The target is a bacterial ASCH domain-containing protein, possibly shown here as a single domain, and the binder is a nanobody.

Target sequence: MKALSVVTHAGELICSGKKTLEIRRWLPEEIPLIDLAIVQNQHRLSMERPTDEEGMVVAVVDVCCVREWDREDAESACSQWDSGWYAWELENIRVVRGKFKAPAKRRIYSIDIDYETLSFTEHYQKK

Starting nanobody: QVQLVESGGGLVQPGRSLRLSCAASGYIFRVISMAWYRQAPGKQRELVASISSGGSTDYADSVKGRFTISRDNGKNTVYLQMNSLKPEDTAVYYCNVGGGTYWGQGTQVTVSS

Predicted complex (target, then binder):
């Protein structure tokens, strides 16, 4: 599967359905991103520390829209607005049953998980 | 807000041509994979043509050589050029972000003698 890492608060907010926008200064190579695994990290990733072996697979999402972030998006992004960022719309949010450890890495990366082995507790659909 | 709007459908005789347009707004269009689908009455919606963000194309066997998908990133628009139209091409045509769940209203194409 493809994966994207998020910080702990962001992962919790995605799993509760409160956070439906992920904010990045960079664009994916191509959308749609279907069955994108969300890996919650324990510490912020950087060039100096690019991997967190204690990551947690918390959700699976689809990204079918990327647009410029604007001020009205602050609530859905669960963040304070700032210019020059992109909003990735998170849809079809599936919360993983029995969340488990996997490495968290920067950008979009491949993770050794088979989608058919996952089960889910919650589904949040874009209206 | 993001939006996809199809246009260019109509009633035409067999052997004629039509050009469909799909105007996208609100997206960062240059990273989107786009596709055309069609649905005839009583049939399932089927993929007609797709175009990647990099311009790579793919076609259903029933339309190869007759239909051409293209994109204009400057106009945020995807096109379907339909040549040598047949009665079997009669359907509502939809554009879609490839594999996405959002669908526009579609545009009717009717090919009849």
């Amino acid at each position: 599967m493809k994966a994207l890492s998020v910080v702990t608060h962001a992962g919790e907010l995605i799993c509760s359905g409160k956070k439906t926008l992920e904010i990045r200064r960079w664009l994916p190579e191509e959308i749609p991103l279907i069955d994108l695994a969300i890996v919650q990290n324990q510490h912020r990733l950087s060039m100096e520390r690019p991997t967190d072996e204690e990551g947690m697979v918390v959700a699976v999402v689809d990204v079918c829209c990327v647009r410029e972030w604007d001020r009205e998006d602050a609530e859905s992004a669960c963040s304070q607005w700032d210019s020059g960022w992109y909003a990735w719309e998170l849809e079809n949010i599936r919360v993983v049953r029995g969340k488990f450890k996997a490495p968290a890495k920067r950008r979009i990366y491949s993770i050794d998980i088979d989608y058919e082995t996952l089960s889910f507790t919650e589904h949040y659909q874009k209206k | 807000q993001v939006q996809l709007v199809e246009s260019g459908g109509g009633l035409v005789q067999p052997g004629r041509s039509l050009r469909l347009s799909c105007a996208a707004s609100g997206y960062i269009f240059r990273v989107i994979s786009m596709a055309w689908y069609r649905q005839a009455p009583g049939k399932q919606r089927e993929l007609v043509a797709s175009i990647s963000s990099g311009g790579s194309t793919d076609y259903a066997d029933s339309v190869k050589g007759r239909f051409t998908i293209s994109r204009d990133n400057g106009k945020n628009t995807v096109y379907l050029q339909m040549n040598s139209l047949k009665p079997e091409d009669t359907a509502v045509y939809y554009c879609n972000v490839g594999g996405g769940t959002y669908w526009g209203q579609g545009t009717q194409v009717t090919v009849s003698s």

The site combines a target loop, L27 to P32, with a stretch from C64 to R67 and nearby strand residues such as Y86. The nanobody approaches mainly through CDR1, with help from CDR2 and CDR3. Numbering is sequential along each chain, not by an antibody scheme.

Nothing here is measured: every structure and every effect on binding is a model's prediction. Each mutant is built on and compared with the incumbent, the best design so far, initially the starting nanobody.

## Mutant 1: S53H

The S53H variant is predicted to lose affinity. In CDR2, S53 packs against target E30 and hydrogen-bonds to it through both backbone and side chain. Histidine keeps the packing and backbone bond, but apparently offers nothing to replace the hydroxyl's bond. The incumbent stays.

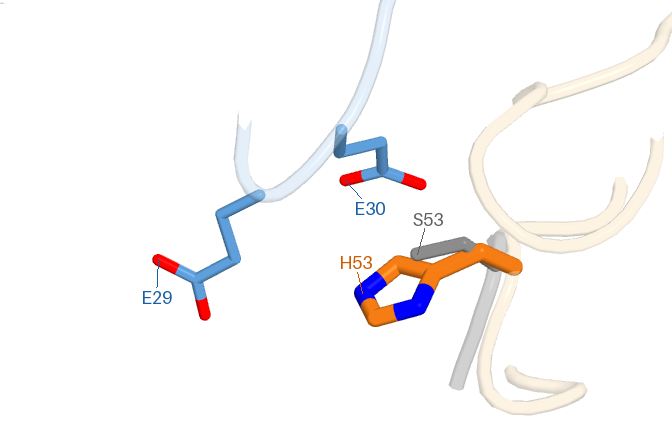
S53H beside target E29 and E30, with the old side chain gray, the new one orange and target residues blue. Only one of the repeated predictions is pictured each time, with dashes for its possible hydrogen bonds; some don't hold up in repeat predictions, and the text doesn't count them.

## Mutant 2: I28M, R30K

Bottom line on I28M with R30K: much poorer predicted binding. In CDR1, I28 nestles against target L27, V66, R67 and Y86 and pairs its backbone with V66, while R30 only grazes L27 and Y86. The pair cannot be placed reliably, so these conservative-looking mutations are dropped with neither singled out.

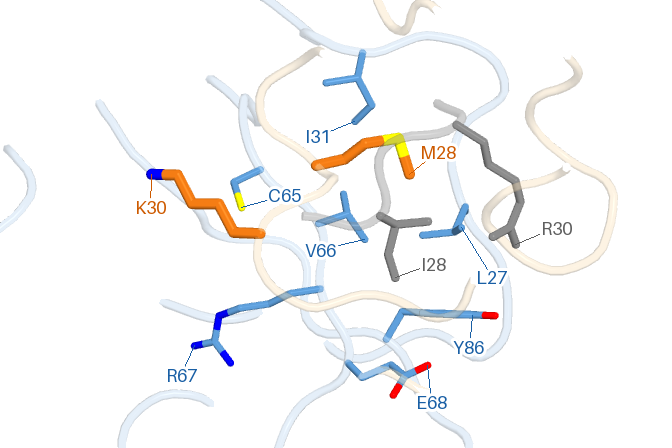
I28M and R30K with target L27, V66, R67 and Y86.

## Mutant 3: R30P, G98S

The way I see it, R30P with G98S is a large predicted loss. The binder's R30 contacts little, and G98 in CDR3 just brushes target P32, yet the mutant's placement becomes uncertain. Adding proline and removing glycine both restrict the backbone, so loop shape may be responsible.

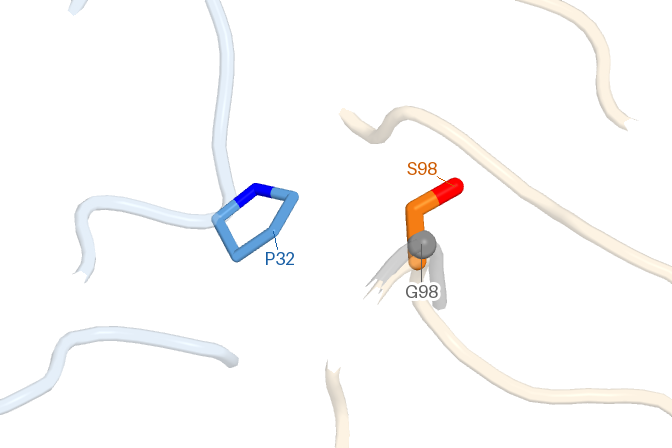
G98S beside target P32.

## Mutant 4: T101M

The T101M variant is expected to roughly keep the incumbent's affinity. In CDR3, methionine gives up threonine's hydrogen bond to target E91 and only skims E91 and Q125, while binder V97 gains packing on target I31. The bond seems dispensable or compensated, and the mutation is not kept.

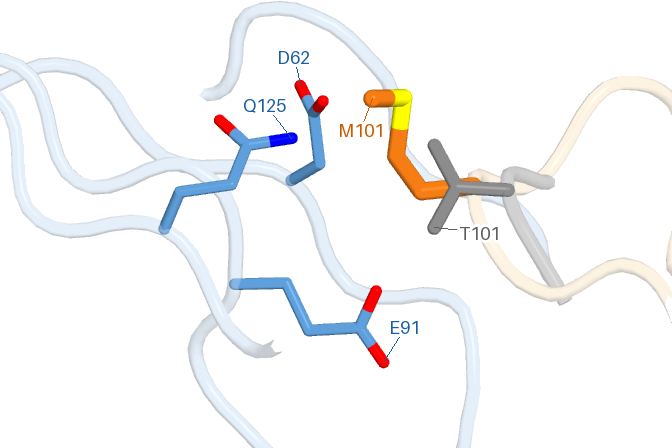
T101M with target D62, E91 and Q125.

## Mutant 5: I28L, G99S

Bottom line on I28L with G99S: far poorer modelled binding, with no dependable pose. Leucine keeps the binder's I28 hydrophobic but moves its branch, which could spoil the fit against target L27, V66 and Y86. G99 in CDR3, lightly touching target I34, may also contribute.

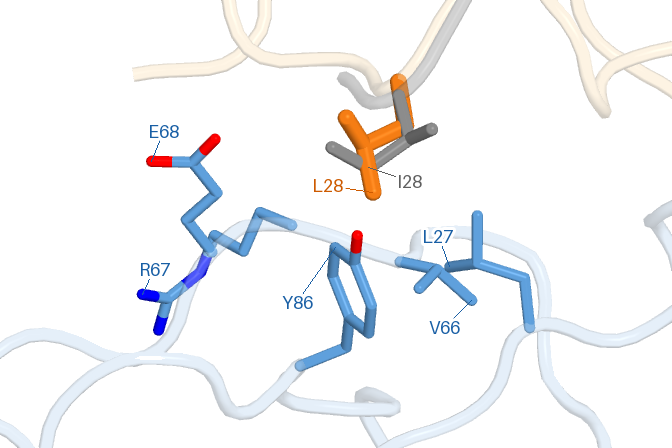
I28L with target L27, V66, R67 and Y86.

## Mutant 6: S52H, G98F

As I read it, S52H with G98F is a heavy predicted loss. Two small binder residues that hardly reach the target, S52 in CDR2 near E30 and G98 near P32, become rings. The complex is no longer modelled with confidence, and the old contacts do not say which is responsible.

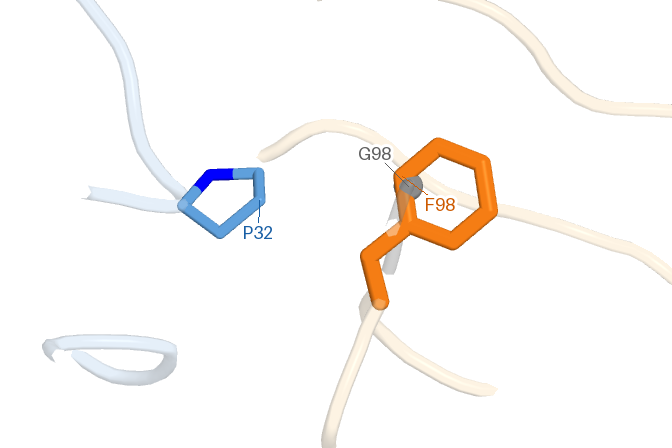
G98F beside target P32.

## Mutant 7: I28L, V31I

The I28L, V31I variant is predicted to lose much affinity. In CDR1, V31 rests on target L27 and pairs its backbone with target I31. Both of the loop's backbone pairings therefore sit at mutated positions, and small shape changes might disturb them, but no trustworthy pose emerges to check.

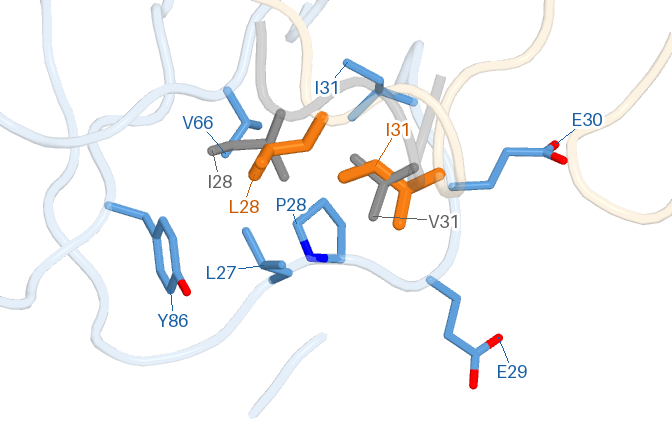
I28L and V31I with target L27, I31, V66 and Y86.

## Mutant 8: I28L, G100T

Bottom line on I28L with G100T: much weaker computed binding. G100 in CDR3 only grazes target C64, and the mutant finds no settled placement. I28L has now fared badly with three different partners, which makes it the natural suspect, though none of these mutants isolates it.

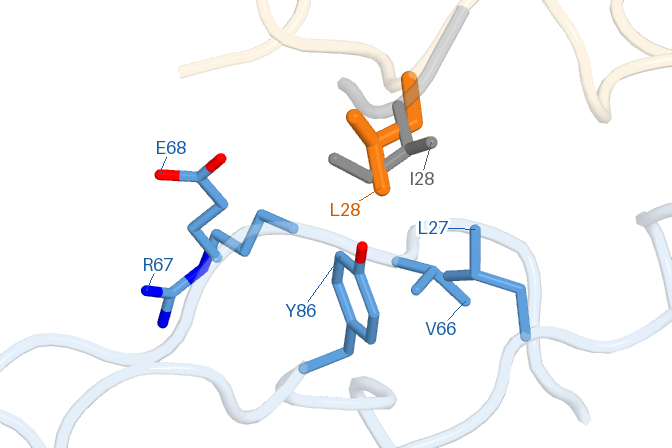
I28L with target L27, V66, R67 and Y86.

## Mutant 9: G26E

To my eye, G26E is a large predicted loss. G26, at the start of CDR1, barely reaches target V66 and R67. Glutamate might seem to complement that arginine, but the pose becomes unreliable. The loop may need a backbone conformation that glycine adopts most easily.

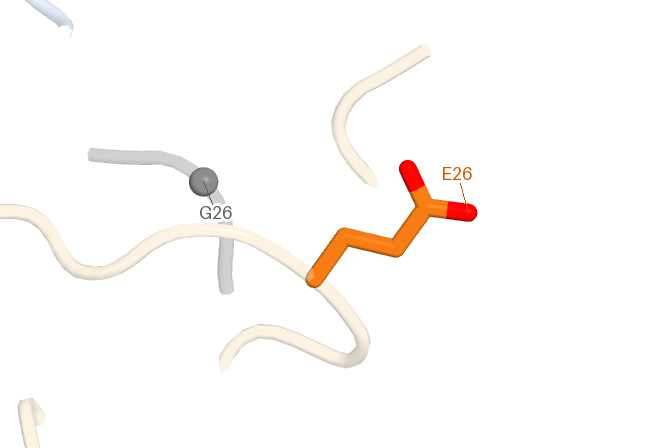
G26E, with the variant laid onto the earlier design's pose and no target residue close enough to draw.

## Mutant 10: S52H, S53R

The S52H, S53R variant is expected to lose affinity sharply. Both CDR2 serines face target E30, with S53 making the real contact. Arginine could in principle form a salt bridge, but no convincing complex appears. S52H also featured in an earlier large loss, so arginine cannot be blamed alone.

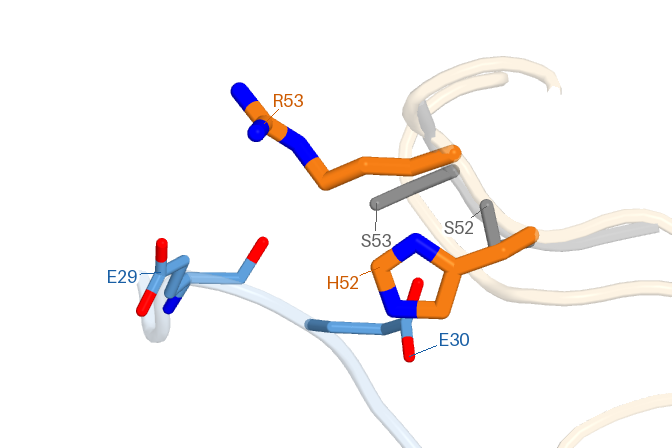
S52H and S53R near target E29 and E30, with the variant laid onto the earlier design's pose.

## Mutant 11: R30I

Bottom line on R30I: far poorer predicted binding, and an uncertain pose. The binder's slight contact here with target L27 and Y86 does not explain this. Arginine may support CDR1's shape or complement the acidic site, and its removal could also account for the R30K and R30P results.

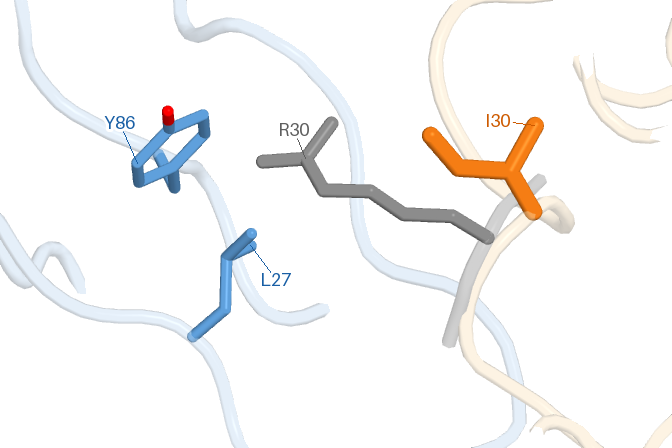
R30I near target L27 and Y86, with the variant laid onto the earlier design's pose.

## Mutant 12: I32A

The way I see it, I32A is a predicted gain. This CDR1 position packs on target I31 before and after, but its neighbours shift. Binder V31 now packs on target I31 too, and Y102 in CDR3 lies against target C65 and hydrogen-bonds to E89. The binder loses V2's packing on C65, S33's packing on E30 and S53's backbone bond to E30. The smaller side chain probably lets the nanobody reseat, and this mutant becomes the incumbent.

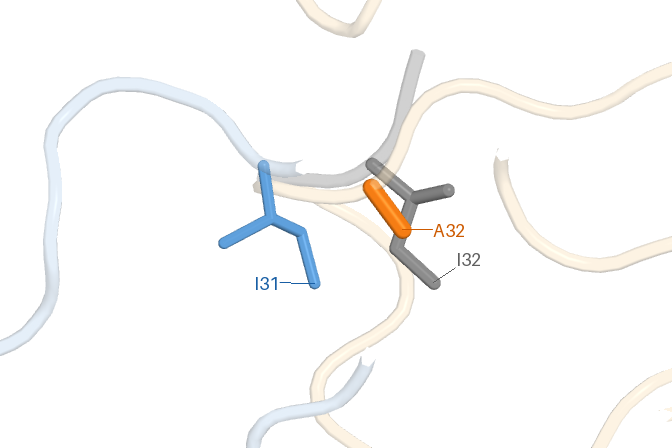
I32A beside target I31.

## Mutant 13: S53I, G99R

The S53I, G99R variant is predicted to gain affinity. Binder I53 still packs on target E30, trading serine's side-chain bond for a backbone one, so the hydroxyl is not essential here. R99 brushes target P32 and C64 where glycine had no steady contact, while binder V31 loses its packing on target I31. These modest shifts do not show which mutation helps, and both carry forward.

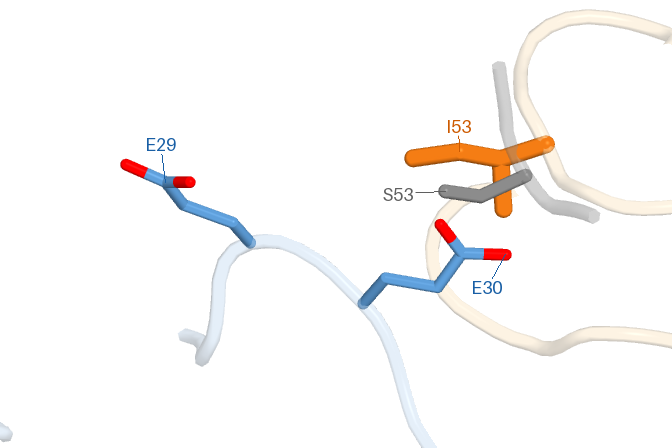
S53I beside target E29 and E30.

## Mutant 14: A32G, Y102S

Bottom line on A32G with Y102S: much poorer modelled binding, without a reliable pose. Glycine removes the binder's methyl group from target I31. Serine removes the ring that packs on target C65 and E89, and is probably too short to keep the E89 hydrogen bond. Either could be costly.

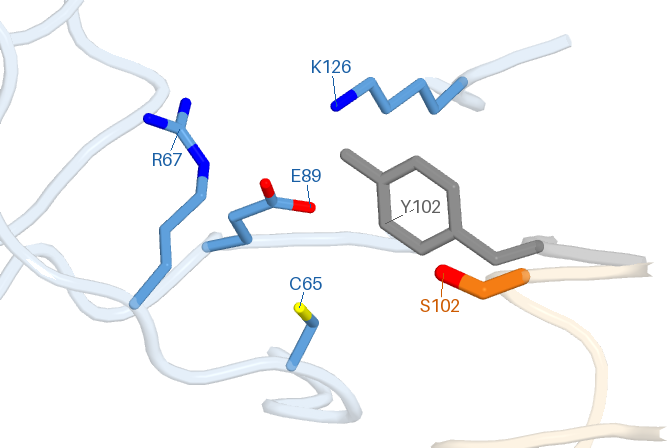
Y102S near target C65, E89 and K126, with the variant laid onto the earlier design's pose.

## Mutant 15: V31G, T101V

As I read it, V31G with T101V is a steep predicted loss, leaving the placement in doubt. Binder T101 by now only grazes target E91 and K126, and earlier tolerated methionine. I suspect V31G more, since it strips the packing on target L27 and loosens the backbone paired with target I31.

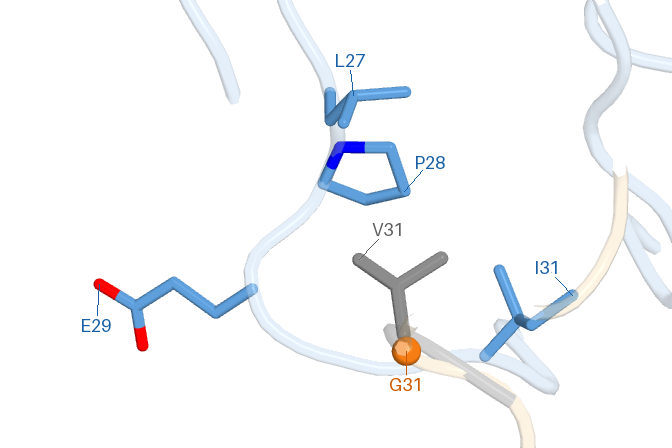
V31G near target L27 and I31, with the variant laid onto the earlier design's pose.

## Mutant 16: G98Y, G100S

The G98Y, G100S variant is expected to gain affinity. Glancing CDR3 contacts become real packing: Y98 on target P32, a favourable ring-on-proline pairing, and S100 on target C64. Binder R99 settles onto target P32 and I34, and V31 regains target I31, although S33 and I53 lose hydrogen bonds to target E30.

The added packing plausibly outweighs those bonds, and both mutations join the incumbent with shared credit. The earlier G98F loss may therefore reflect S52H or the different background.

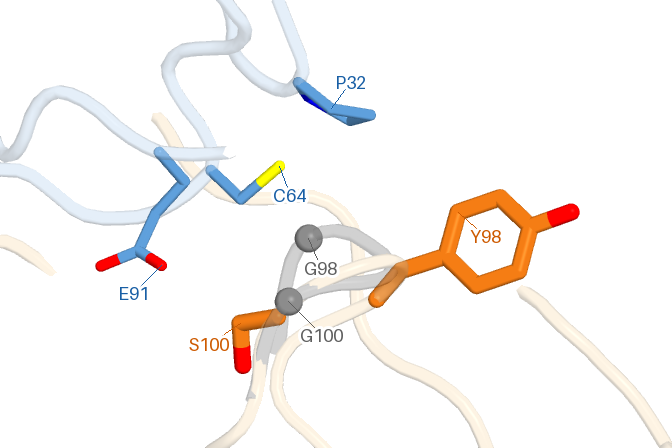
G98Y and G100S with target P32, C64 and E91.

## Mutant 17: Y27Q, A32L

Bottom line on Y27Q with A32L: far weaker predicted binding. In CDR1, glutamine replaces a ring resting on target C65, while leucine adds bulk against target I31. The resulting pose is too uncertain to separate lost packing from crowding.

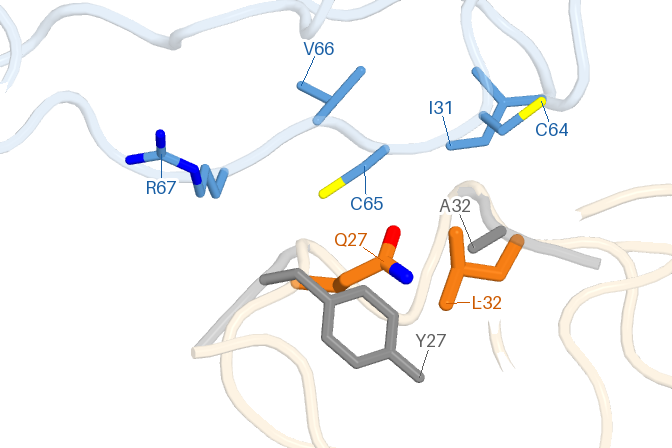
Y27Q and A32L with target I31, C64, C65 and V66.

## Mutant 18: A32L

To my eye, A32L alone is a large predicted loss, again with no credible pose. It suffices to explain the previous result, leaving Y27Q unjudged. Leucine probably crowds target I31 in the reseated interface. The starting design accommodated isoleucine, so shape and context may matter alongside size.

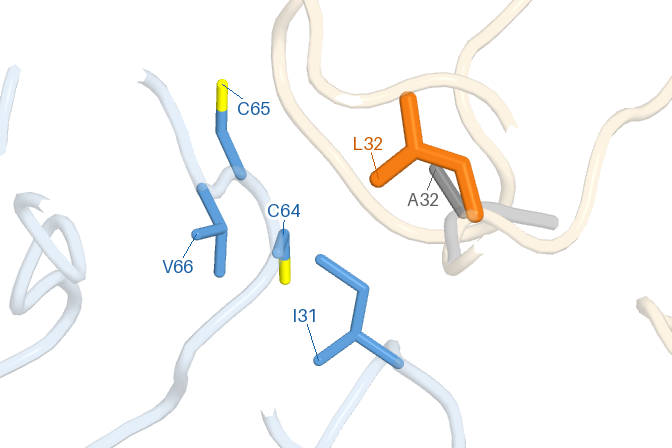
A32L with target I31, C64, C65 and V66.

## Mutant 19: G26A

The G26A variant is predicted to lose much affinity. The binder's G26 only brushes target R67 and alanine makes no steady contact, but CDR1 shifts. Binder Y27 leaves target C65 for R67 and E68, and V31 picks up target E29. Binder I28 loses its packing on target L27 and its backbone bond to V66. Together with G26E, this suggests that glycine keeps the loop in register.

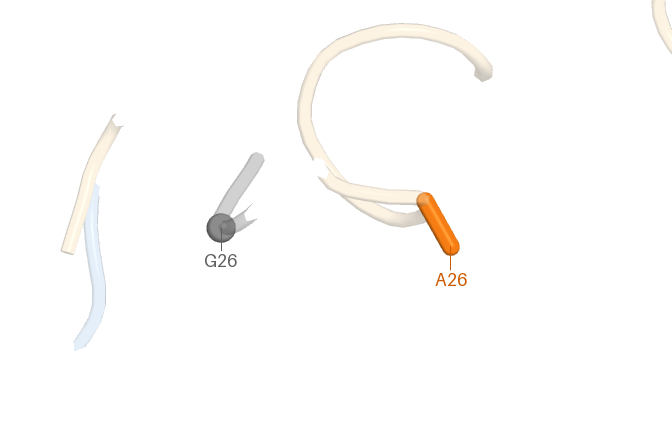
G26A, with the old binder laid onto the new pose and no target residue close enough to draw.

## What the target wants

The best design is mutant 16, carrying I32A, S53I, G98Y, G99R and G100S. It is predicted to bind far better than the start, with a confidently modelled interface.

Final nanobody: QVQLVESGGGLVQPGRSLRLSCAASGYIFRVASMAWYRQAPGKQRELVASISIGGSTDYADSVKGRFTISRDNGKNTVYLQMNSLKPEDTAVYYCNVYRSTYWGQGTQVTVSS

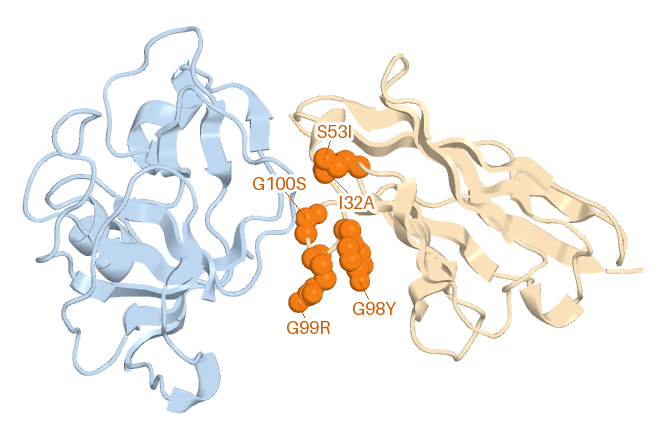
The whole final complex, with the target pale blue, the binder pale orange and side chains that differ from the start as orange spheres.

The predictions favor a CDR1 that pairs its backbone with the target, through binder I28 to target V66 and binder V31 and S33 to target I31. Around those bonds they favor hydrophobic packing: binder Y27 on target C65, isoleucine at 28 against target L27, V66, R67 and Y86, valine at 31 against target L27 and I31, and a small alanine at 32.

In CDR3, they favor side chains that cover target P32, I34 and C64, as Y98, R99 and S100 do together. Binder Y102 supplies a ring for target C65 and hydrogen bonds to E89 and K126. Binder position 101 looks tolerant, and I53 packs on target E30 without needing a hydrogen bond.

The predictions argue against replacing binder G26 or R30, however little they touch, and against leucine at 32 or histidine at 53. Mutations at binder positions 28, 31, 52 and 102 also fare badly, though only ever in pairs, so the case against them is less certain.